The target is a DinB-like domain-containing protein from a Chloroflexota bacterium, and the sequence shown may be just one domain of it. Its binding site is largely helical, with tyrosines and small nonpolar residues lying among charged side chains and bordered by loops.

Target sequence: MNAVDVLMYGQREIESRIGRLRADDWVAIALGVWTTKDLVGHLGAFEARFADVLATFVGEPTVTDLLRVSPATFNDDQAAIRRDWPVDDVLSELRKAHERVMDFAARVAPDSWREVGTIPWYGPQYALDDLVAYTMYGHKREHAPQLQQVLERSGR

The starting design, an 86-residue minibinder: GKEDELDDFVDIVAKLIRAVLKSNDPDLTEDDAIDIILDDDDVSKFYNELKGDDDDEKYMTDEKKKEFRKTLKKELPKYEKLPKFV

Predicted structure:
Amino acid sequence: MNAVDVLMYGQREIESRIGRLRADDWVAIALGVWTTKDLVGHLGAFEARFADVLATFVGEPTVTDLLRVSPATFNDDQAAIRRDWPVDDVLSELRKAHERVMDFAARVAPDSWREVGTIPWYGPQYALDDLVAYTMYGHKREHAPQLQQVLERSGR
Amino acid sequence: GKEDELDDFVDIVAKLIRAVLKSNDPDLTEDDAIDIILDDDDVSKFYNELKGDDDDEKYMTDEKKKEFRKTLKKELPKYEKLPKFV
């Protein structure tokens, strides 16, 4: 089991719950003031940003401006951008970004996953596999229960 | 080799346990997080394969879980400090 497997496991945690949502669930509150759609859009923004991180590791162009967004305002700014998107566009972003993630991840040199200091904004003692474990997998594990709570309140 | 693969596997599993612990569940203990990860079918299958055991079970036996837990508890302090932007 490697970082590529972990990316797949994290996505499986949220997709198993997303697949059970019905139309009325998407407008229900999932986290604080965020609807389910807001929460899934937040996951999509993280995935799209990570796909661009991986693009830089494999010599491919980035396709978003997400690496230029301040970490301090990222969540609120990205939620505001996506708030009026249709559900289908929110889902498409998450899933297309995940396809990019898995395509690029398969191409990262094995030793590059553990090389520290390769992501300047993440810290000099951390590597790409730390970002995978903590920020991708851990983030999806953190939000999966919030999706589950919506499902339980809806009788799923 | 397989010994290097086991070391890499232990390291990434310890990071996954640390990731589960960063959740805001106040009742979640280190042992609870280890249990969540060791009950995962893919983690169990990969560990059994690396140990060179037969593949007749999806899940680790209680003895294998106890052994792996000891190894993980030694490695977990290595990953205690999380990055600033998680």
């Amino acid at each position: 089991m490697n970082a590529v497997d972990v990316l797949m496991y994290g996505q499986r945690e949220i997709e198993s719950r997303i697949g059970r949502l019905r139309a009325d669930d998407w407008v229900a509150i999932a986290l604080g003031v965020w609807t389910t759609k807001d929460l899934v859009g937040h996951l999509g923004a993280f995935e799209a940003r990570f796909a661009d991180v991986l693009a830089t590791f494999v010599g491919e162009p980035t396709v978003t401006d997400l690496l230029r967004v301040s970490p301090a305002t990222f969540n609120d700014d990205q939620a505001a951008i996506r708030r009026d998107w249709p559900v289908d566009d929110v889902l498409s972003e998450l899933r297309k970004a995940h396809e990019r993630v898995m395509d690029f991840a398969a191409r990262v040199a094995p030793d590059s996953w553990r090389e520290v200091g390769t992501i300047p904004w993440y810290g000099p003692q951390y590597a790409l596999d730390d970002l995978v474990a903590y920020t991708m997998y851990g983030h999806k594990r953190e939000h999966a229960p919030q999706l589950q709570q919506v499902l339980e309140r809806s009788g799923r | 080799g397989k010994e290097d693969e086991l070391d890499d596997f232990v390291d990434i599993v310890a990071k996954l346990i640390r990731a589960v612990l960063k959740s805001n569940d106040p009742d979640l203990t280190e042992d609870d997080a280890i249990d969540i990860i060791l009950d995962d079918d893919d983690v169990s299958k990969f560990y059994n394969e690396l140990k060179g055991d037969d593949d007749d079970e999806k899940y680790m036996t209680d003895e294998k879980k106890k052994e792996f837990r000891k190894t993980l508890k030694k490695e977990l302090p290595k990953y205690e400090k999380l990055p600033k932007f998680v």

The structures and outcomes described here are all model predictions, and none has been checked by experiment. Each trial mutates the incumbent, the best design so far, and is compared with it.

What happens when serine 23 to phenylalanine is paired with asparagine 24 to glutamate in the binder's first helix? Predicted binding is improved, and this design becomes the incumbent. Neither original residue holds a steady contact with the target. The Phe23 ring now lies against the target's Tyr134, Gly138 and Glu142, while Glu24 forms a salt bridge with its Arg141. Extra buried surface and complementary charge could each contribute.

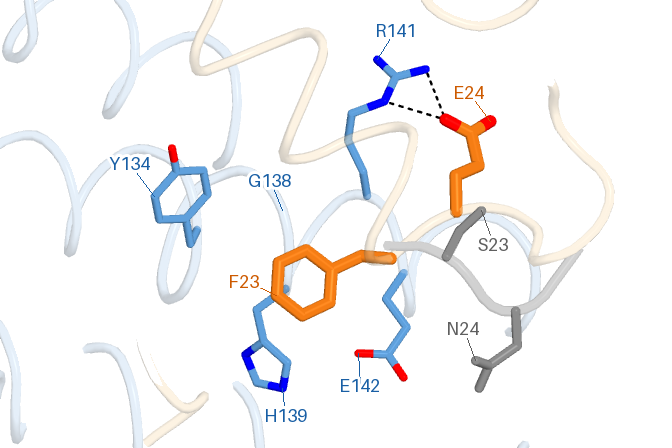
Serine 23 to phenylalanine and asparagine 24 to glutamate near the target's Tyr134, Gly138, Arg141 and Glu142, with old side chains gray, new ones orange and target residues blue. Each close-up shows one of several predicted models, with close polar atoms joined by dashes; the text goes by what most predictions agree on, which may be fewer bonds.

How does the binder fare with isoleucine 12 to leucine and phenylalanine 46 to alanine? Predicted affinity is higher, so both mutations join the incumbent. In the first helix, Ile12 touches the target's Val6, whereas Leu12 also reaches Met1 and Asn2. In the third helix, Ala46 gives up most of the old ring's contact with Met1. Leucine's different branching may fit this end of the target better, though the trial cannot separate the two mutations.

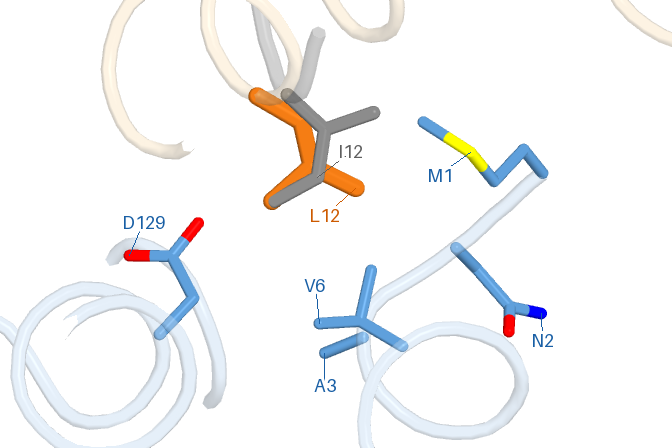
Isoleucine 12 to leucine beside the target's Met1, Asn2 and Val6.

What comes of lysine 15 to alanine with phenylalanine 23 to glutamate? Predicted binding is sharply reduced, and neither is kept. Lys15, in the first helix, forms salt bridges with the target's Asp129 and Asp130, which alanine cannot replace. Glu23 makes no steady contact, perhaps because the target's Glu142 repels it. The binder's Glu24 also loses its bridge to Arg141.

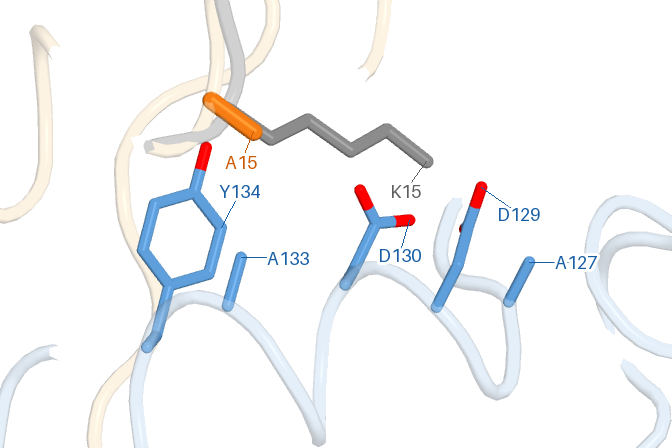
Lysine 15 to alanine near the target's Asp129, Asp130 and Tyr134.

What about lysine 81 to aspartate and leucine 82 to isoleucine, in the binder's tail loop? Predicted binding is essentially unchanged, so the incumbent stays. Both positions still hydrogen-bond to the target's Tyr126 through the backbone, and Ile82 rests on Tyr134 as leucine does. Backbone bonds need no particular side chain, which may explain why even a charge reversal is tolerated.

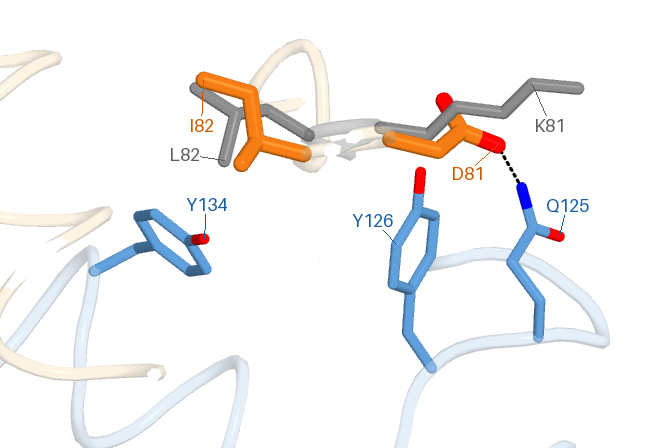
Lysine 81 to aspartate and leucine 82 to isoleucine by the target's Tyr126 and Tyr134.

Where does phenylalanine 23 to serine, with isoleucine 37 to leucine, leave the design? Predicted affinity is about level, and the incumbent is retained. Ser23 lacks the ring's contact with the target's Tyr134, but touches Gly138 and Glu142 and hydrogen-bonds to the Gly138 backbone. Position 37, in the second helix, only grazes the target's Tyr137 either way. The ring thus seems dispensable in this setting, despite arriving in a successful pair.

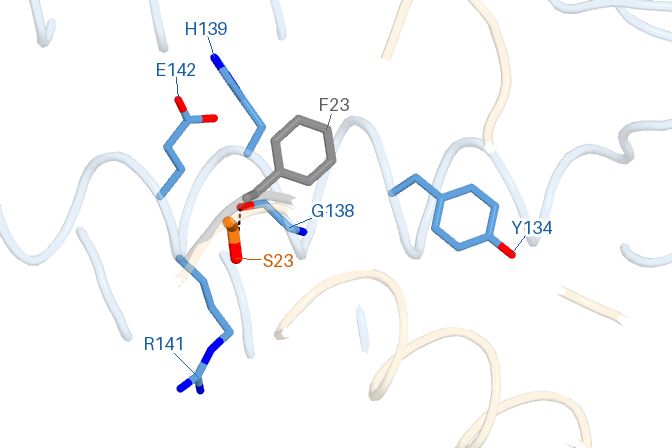
Phenylalanine 23 to serine beside the target's Tyr134, Gly138 and Glu142.

What follows from leucine 12 to glutamine and alanine 19 to arginine? The pair is expected to hurt badly and is discarded. In the incumbent, Leu12 covers the target's Met1, Asn2 and Val6, and Ala19 sits against its Tyr134. The variant cannot be placed reliably on the target, so its contacts are unknown. A polar amide may suit the first spot poorly, and a long charged chain may crowd the second.

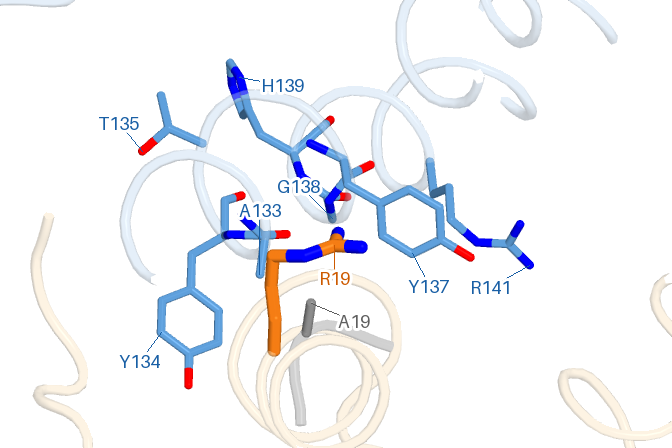
Alanine 19 to arginine, with the variant laid onto the earlier design's pose, near the target's Tyr134, Tyr137 and Gly138.

How do phenylalanine 23 to histidine and isoleucine 36 to leucine compare with the incumbent? Predicted binding is much the same, and they are not adopted. His23 stays against the target's Gly138 and Glu142, reaches His139, and hydrogen-bonds to Glu142 and the Tyr134 backbone. These polar bonds may make up for the lost nonpolar ring. In the second helix, Leu36 drops what is only a glancing contact with the target's Arg141.

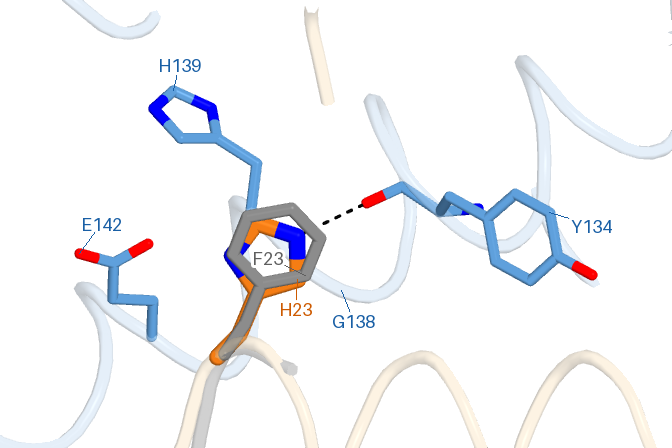
Phenylalanine 23 to histidine among the target's Tyr134, Gly138, His139 and Glu142.

What is the effect of valine 13 to tyrosine with lysine 15 to arginine? Predicted affinity holds roughly steady, leaving the incumbent in place. Arg15 preserves the salt bridges to the target's Asp129 and Asp130 and leans on Tyr134, but approaches the like charge of Arg114. Val13 hardly reaches the target, while Tyr13 packs against and hydrogen-bonds to the target's Tyr9. The binder's Phe9 and Leu12 lose touch with Met1, so gains and losses may cancel.

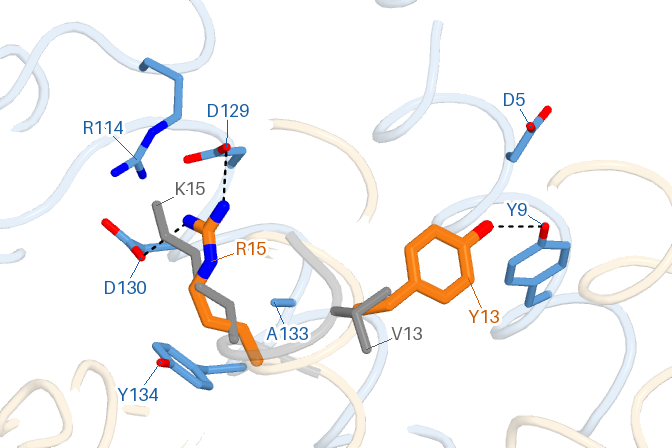
Valine 13 to tyrosine and lysine 15 to arginine near the target's Tyr9, Arg114, Asp129 and Asp130.

And if phenylalanine 23 to valine comes with glutamate 24 to leucine? No real change in binding is predicted, and the incumbent stands. Val23 keeps contact with the target's Gly138 and Glu142 but not Tyr134. Leu24 cannot form the salt bridge and merely brushes the target's Arg141 and Pro145. That bridge, too, appears optional here.

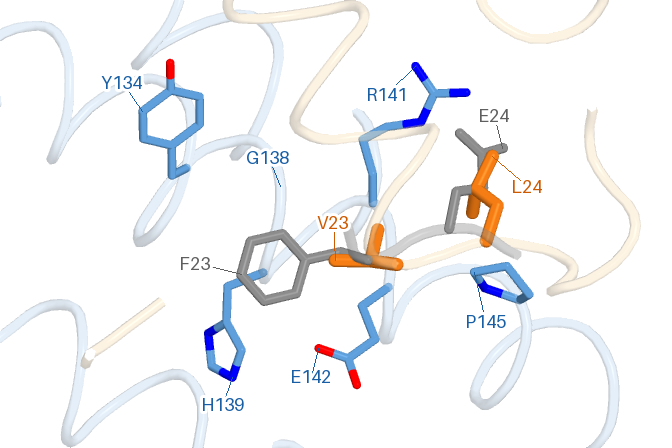
Phenylalanine 23 to valine and glutamate 24 to leucine by the target's Gly138, Arg141, Glu142 and Pro145.

What do phenylalanine 9 to lysine and valine 86 to alanine do? They are expected to hurt, and both are dropped. Lys9 still touches the target's Met1, but offers a charged chain in place of a nonpolar ring. At the binder's tip, Ala86 loses valine's packing against the target's Thr135 and a backbone hydrogen bond to Arg49. That bond also disappears in some neutral trials, so poorer packing at either position is a likelier cause.

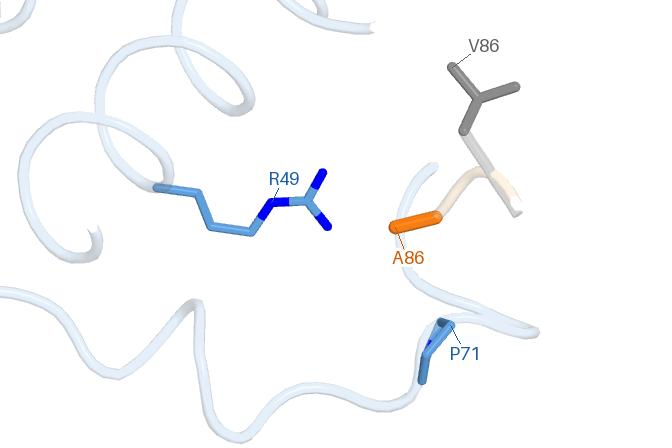
Valine 86 to alanine, with the old binder laid onto the new pose, near the target's Arg49 and Pro71.

How does lysine 15 to glutamine work out alongside arginine 18 to histidine? Predicted affinity is far lower, and the pair is rejected. Gln15 hydrogen-bonds to the target's Asp130 and touches Ala133, but has no charge for salt bridges. His18, in the same helix, keeps arginine's contact with the target's Tyr134 and adds a hydrogen bond. Together with the alanine and arginine variants, this suggests that position 15 needs a positive charge, although no trial mutates it alone.

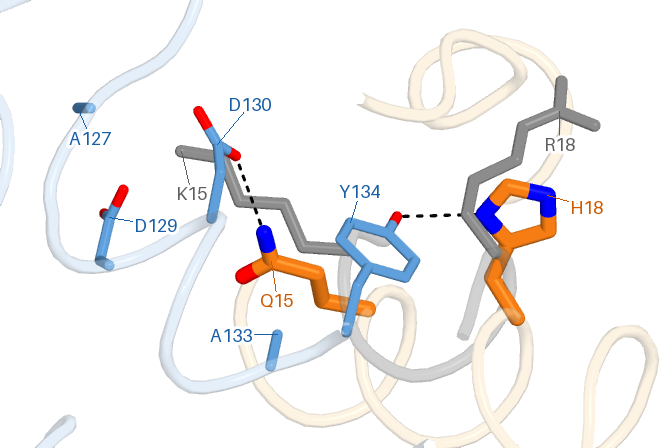
Lysine 15 to glutamine and arginine 18 to histidine near the target's Asp129, Asp130, Ala133 and Tyr134.

What results from phenylalanine 23 to leucine and tyrosine 79 to threonine? Predicted binding is reduced, so the incumbent remains. Leu23 touches the target's Tyr134 and Gly138 but not Glu142, a contact that the tolerated serine, histidine and valine all keep. Position 79, in the fourth helix, scarcely meets Tyr134 before or after. The missing contact may matter, or the smaller threonine may support the binder's fold less well.

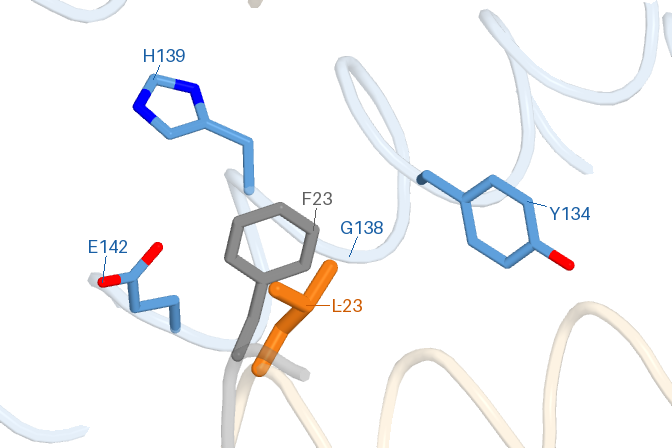
Phenylalanine 23 to leucine beside the target's Tyr134, Gly138 and Glu142.

What happens with arginine 18 to tryptophan and phenylalanine 85 to glutamate? This combination is expected to hurt and is set aside. Despite its size, Trp18 keeps little of arginine's contact with the target's Tyr134. In the tail, Phe85 rests on the target's Pro71, while Glu85 only skims Trp121, Tyr122 and Thr135. A carboxylate probably suits these largely nonpolar surroundings poorly.

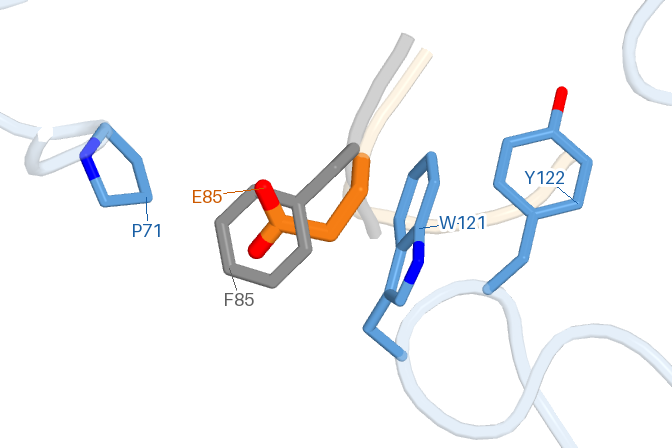
Phenylalanine 85 to glutamate near the target's Pro71, Trp121 and Tyr122.

How does the first helix take phenylalanine 9 to tyrosine and valine 20 to methionine? Predicted affinity falls steeply, and neither mutation is carried forward. The binder's Tyr9 still meets the target's Met1, though Leu12 no longer does. Val20 packs against the target's Arg141, whereas the longer Met20 has only faint contact with it and Tyr137. Methionine may fit the space badly, but these modest shifts do not explain so large a drop.

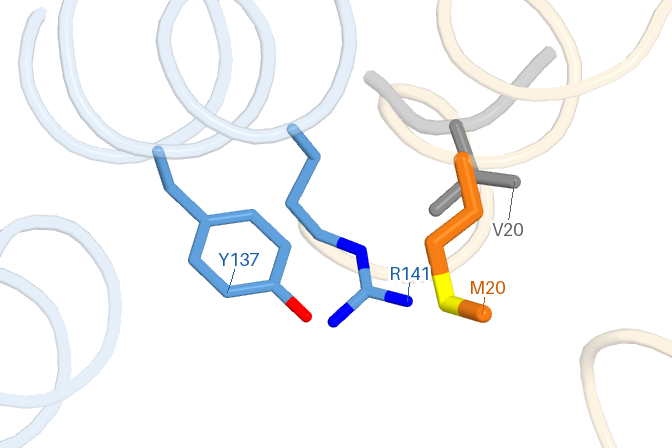
Valine 20 to methionine by the target's Tyr137 and Arg141.

What about aspartate 8 to isoleucine with phenylalanine 85 to methionine? Predicted binding is effectively unchanged, so the incumbent is kept. Ile8, in the first helix, still lies against the target's Arg114 but gives up the salt bridge. Met85 exchanges the target's Pro71 for Thr135 and His139. The bridge seems expendable, and the tail may have more than one way to settle.

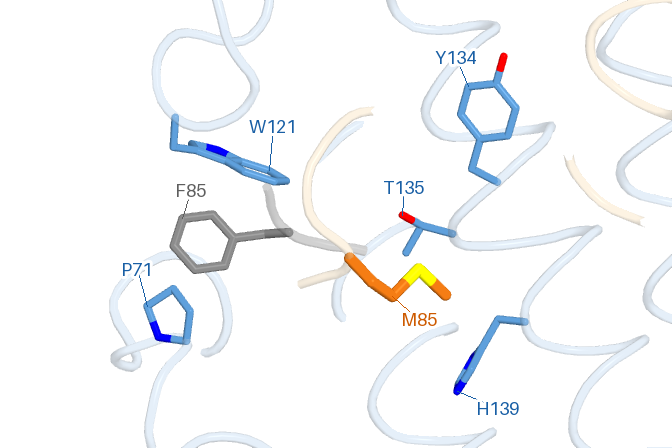
Phenylalanine 85 to methionine among the target's Pro71, Thr135 and His139.

What is the outcome of lysine 81 to arginine with phenylalanine 85 to leucine? Predicted affinity is lower, and the pair is not taken up. Position 81 loses its backbone hydrogen bond to the target's Tyr126, and Arg81 makes only passing contact there. Leu85 leaves the target's Pro71 for its Phe46, Thr135 and His139. Since methionine moves similarly without penalty, the lost hydrogen bond is the more plausible cause, though leucine's shape may contribute.

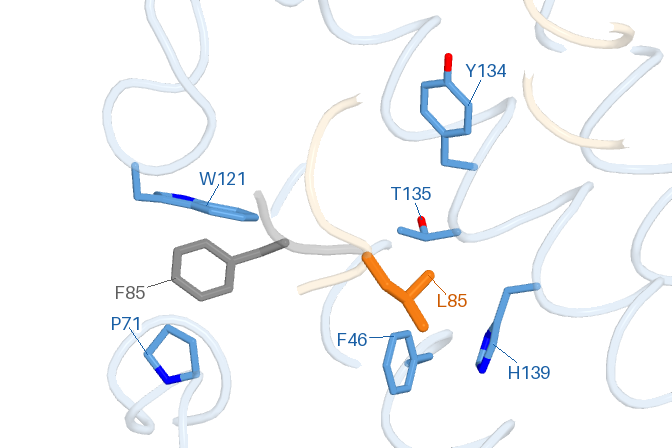
Phenylalanine 85 to leucine near the target's Phe46, Pro71, Thr135 and His139.

Which design comes out best overall? It is the one from the second trial, combining serine 23 to phenylalanine, asparagine 24 to glutamate, isoleucine 12 to leucine and phenylalanine 46 to alanine. Its predicted binding is greatly improved over the start, and its interface is modelled with confidence.

Its sequence: GKEDELDDFVDLVAKLIRAVLKFEDPDLTEDDAIDIILDDDDVSKAYNELKGDDDDEKYMTDEKKKEFRKTLKKELPKYEKLPKFV

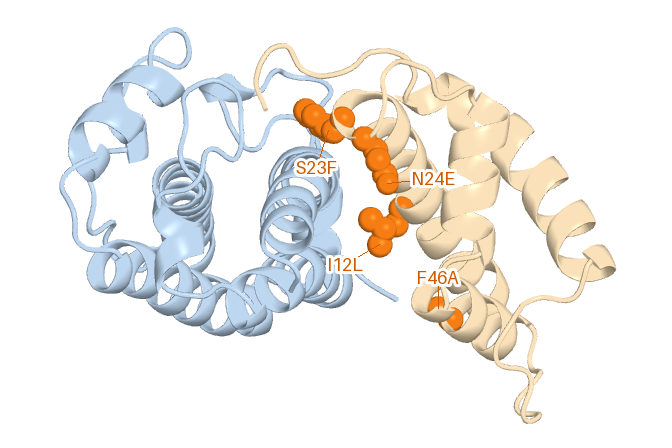
The whole final complex, with the target pale blue, the binder pale orange and side chains that differ from the start shown as orange spheres.

What, then, does this target want from a binder? With the caution that mutations are always tried in pairs, the predictions favor a first helix that presents lysine or arginine at position 15 to the target's Asp129 and Asp130. They favor nonpolar residues around it: Phe9 and Leu12 by the target's Met1, Leu16 against Val6, Ala133 and Tyr137, and compact Ala19 and Val20 against Tyr134 and Arg141. The binder's Arg18 is best left on Tyr134, and its Asp42 pairs with the target's Arg12. Position 23 accepts phenylalanine, histidine, valine or serine in contact with Gly138 and Glu142, while the salt bridges from positions 8 and 24 look optional.

In the tail, the predictions favor backbone hydrogen bonds from positions 81 and 82 to the target's Tyr126, Pro83 among the target's tyrosines, phenylalanine or methionine at 85, and valine at 86. They weigh against removing the charge at 15, placing an acid at 23 or 85, making 9 or 12 more polar, and enlarging 19 or 20.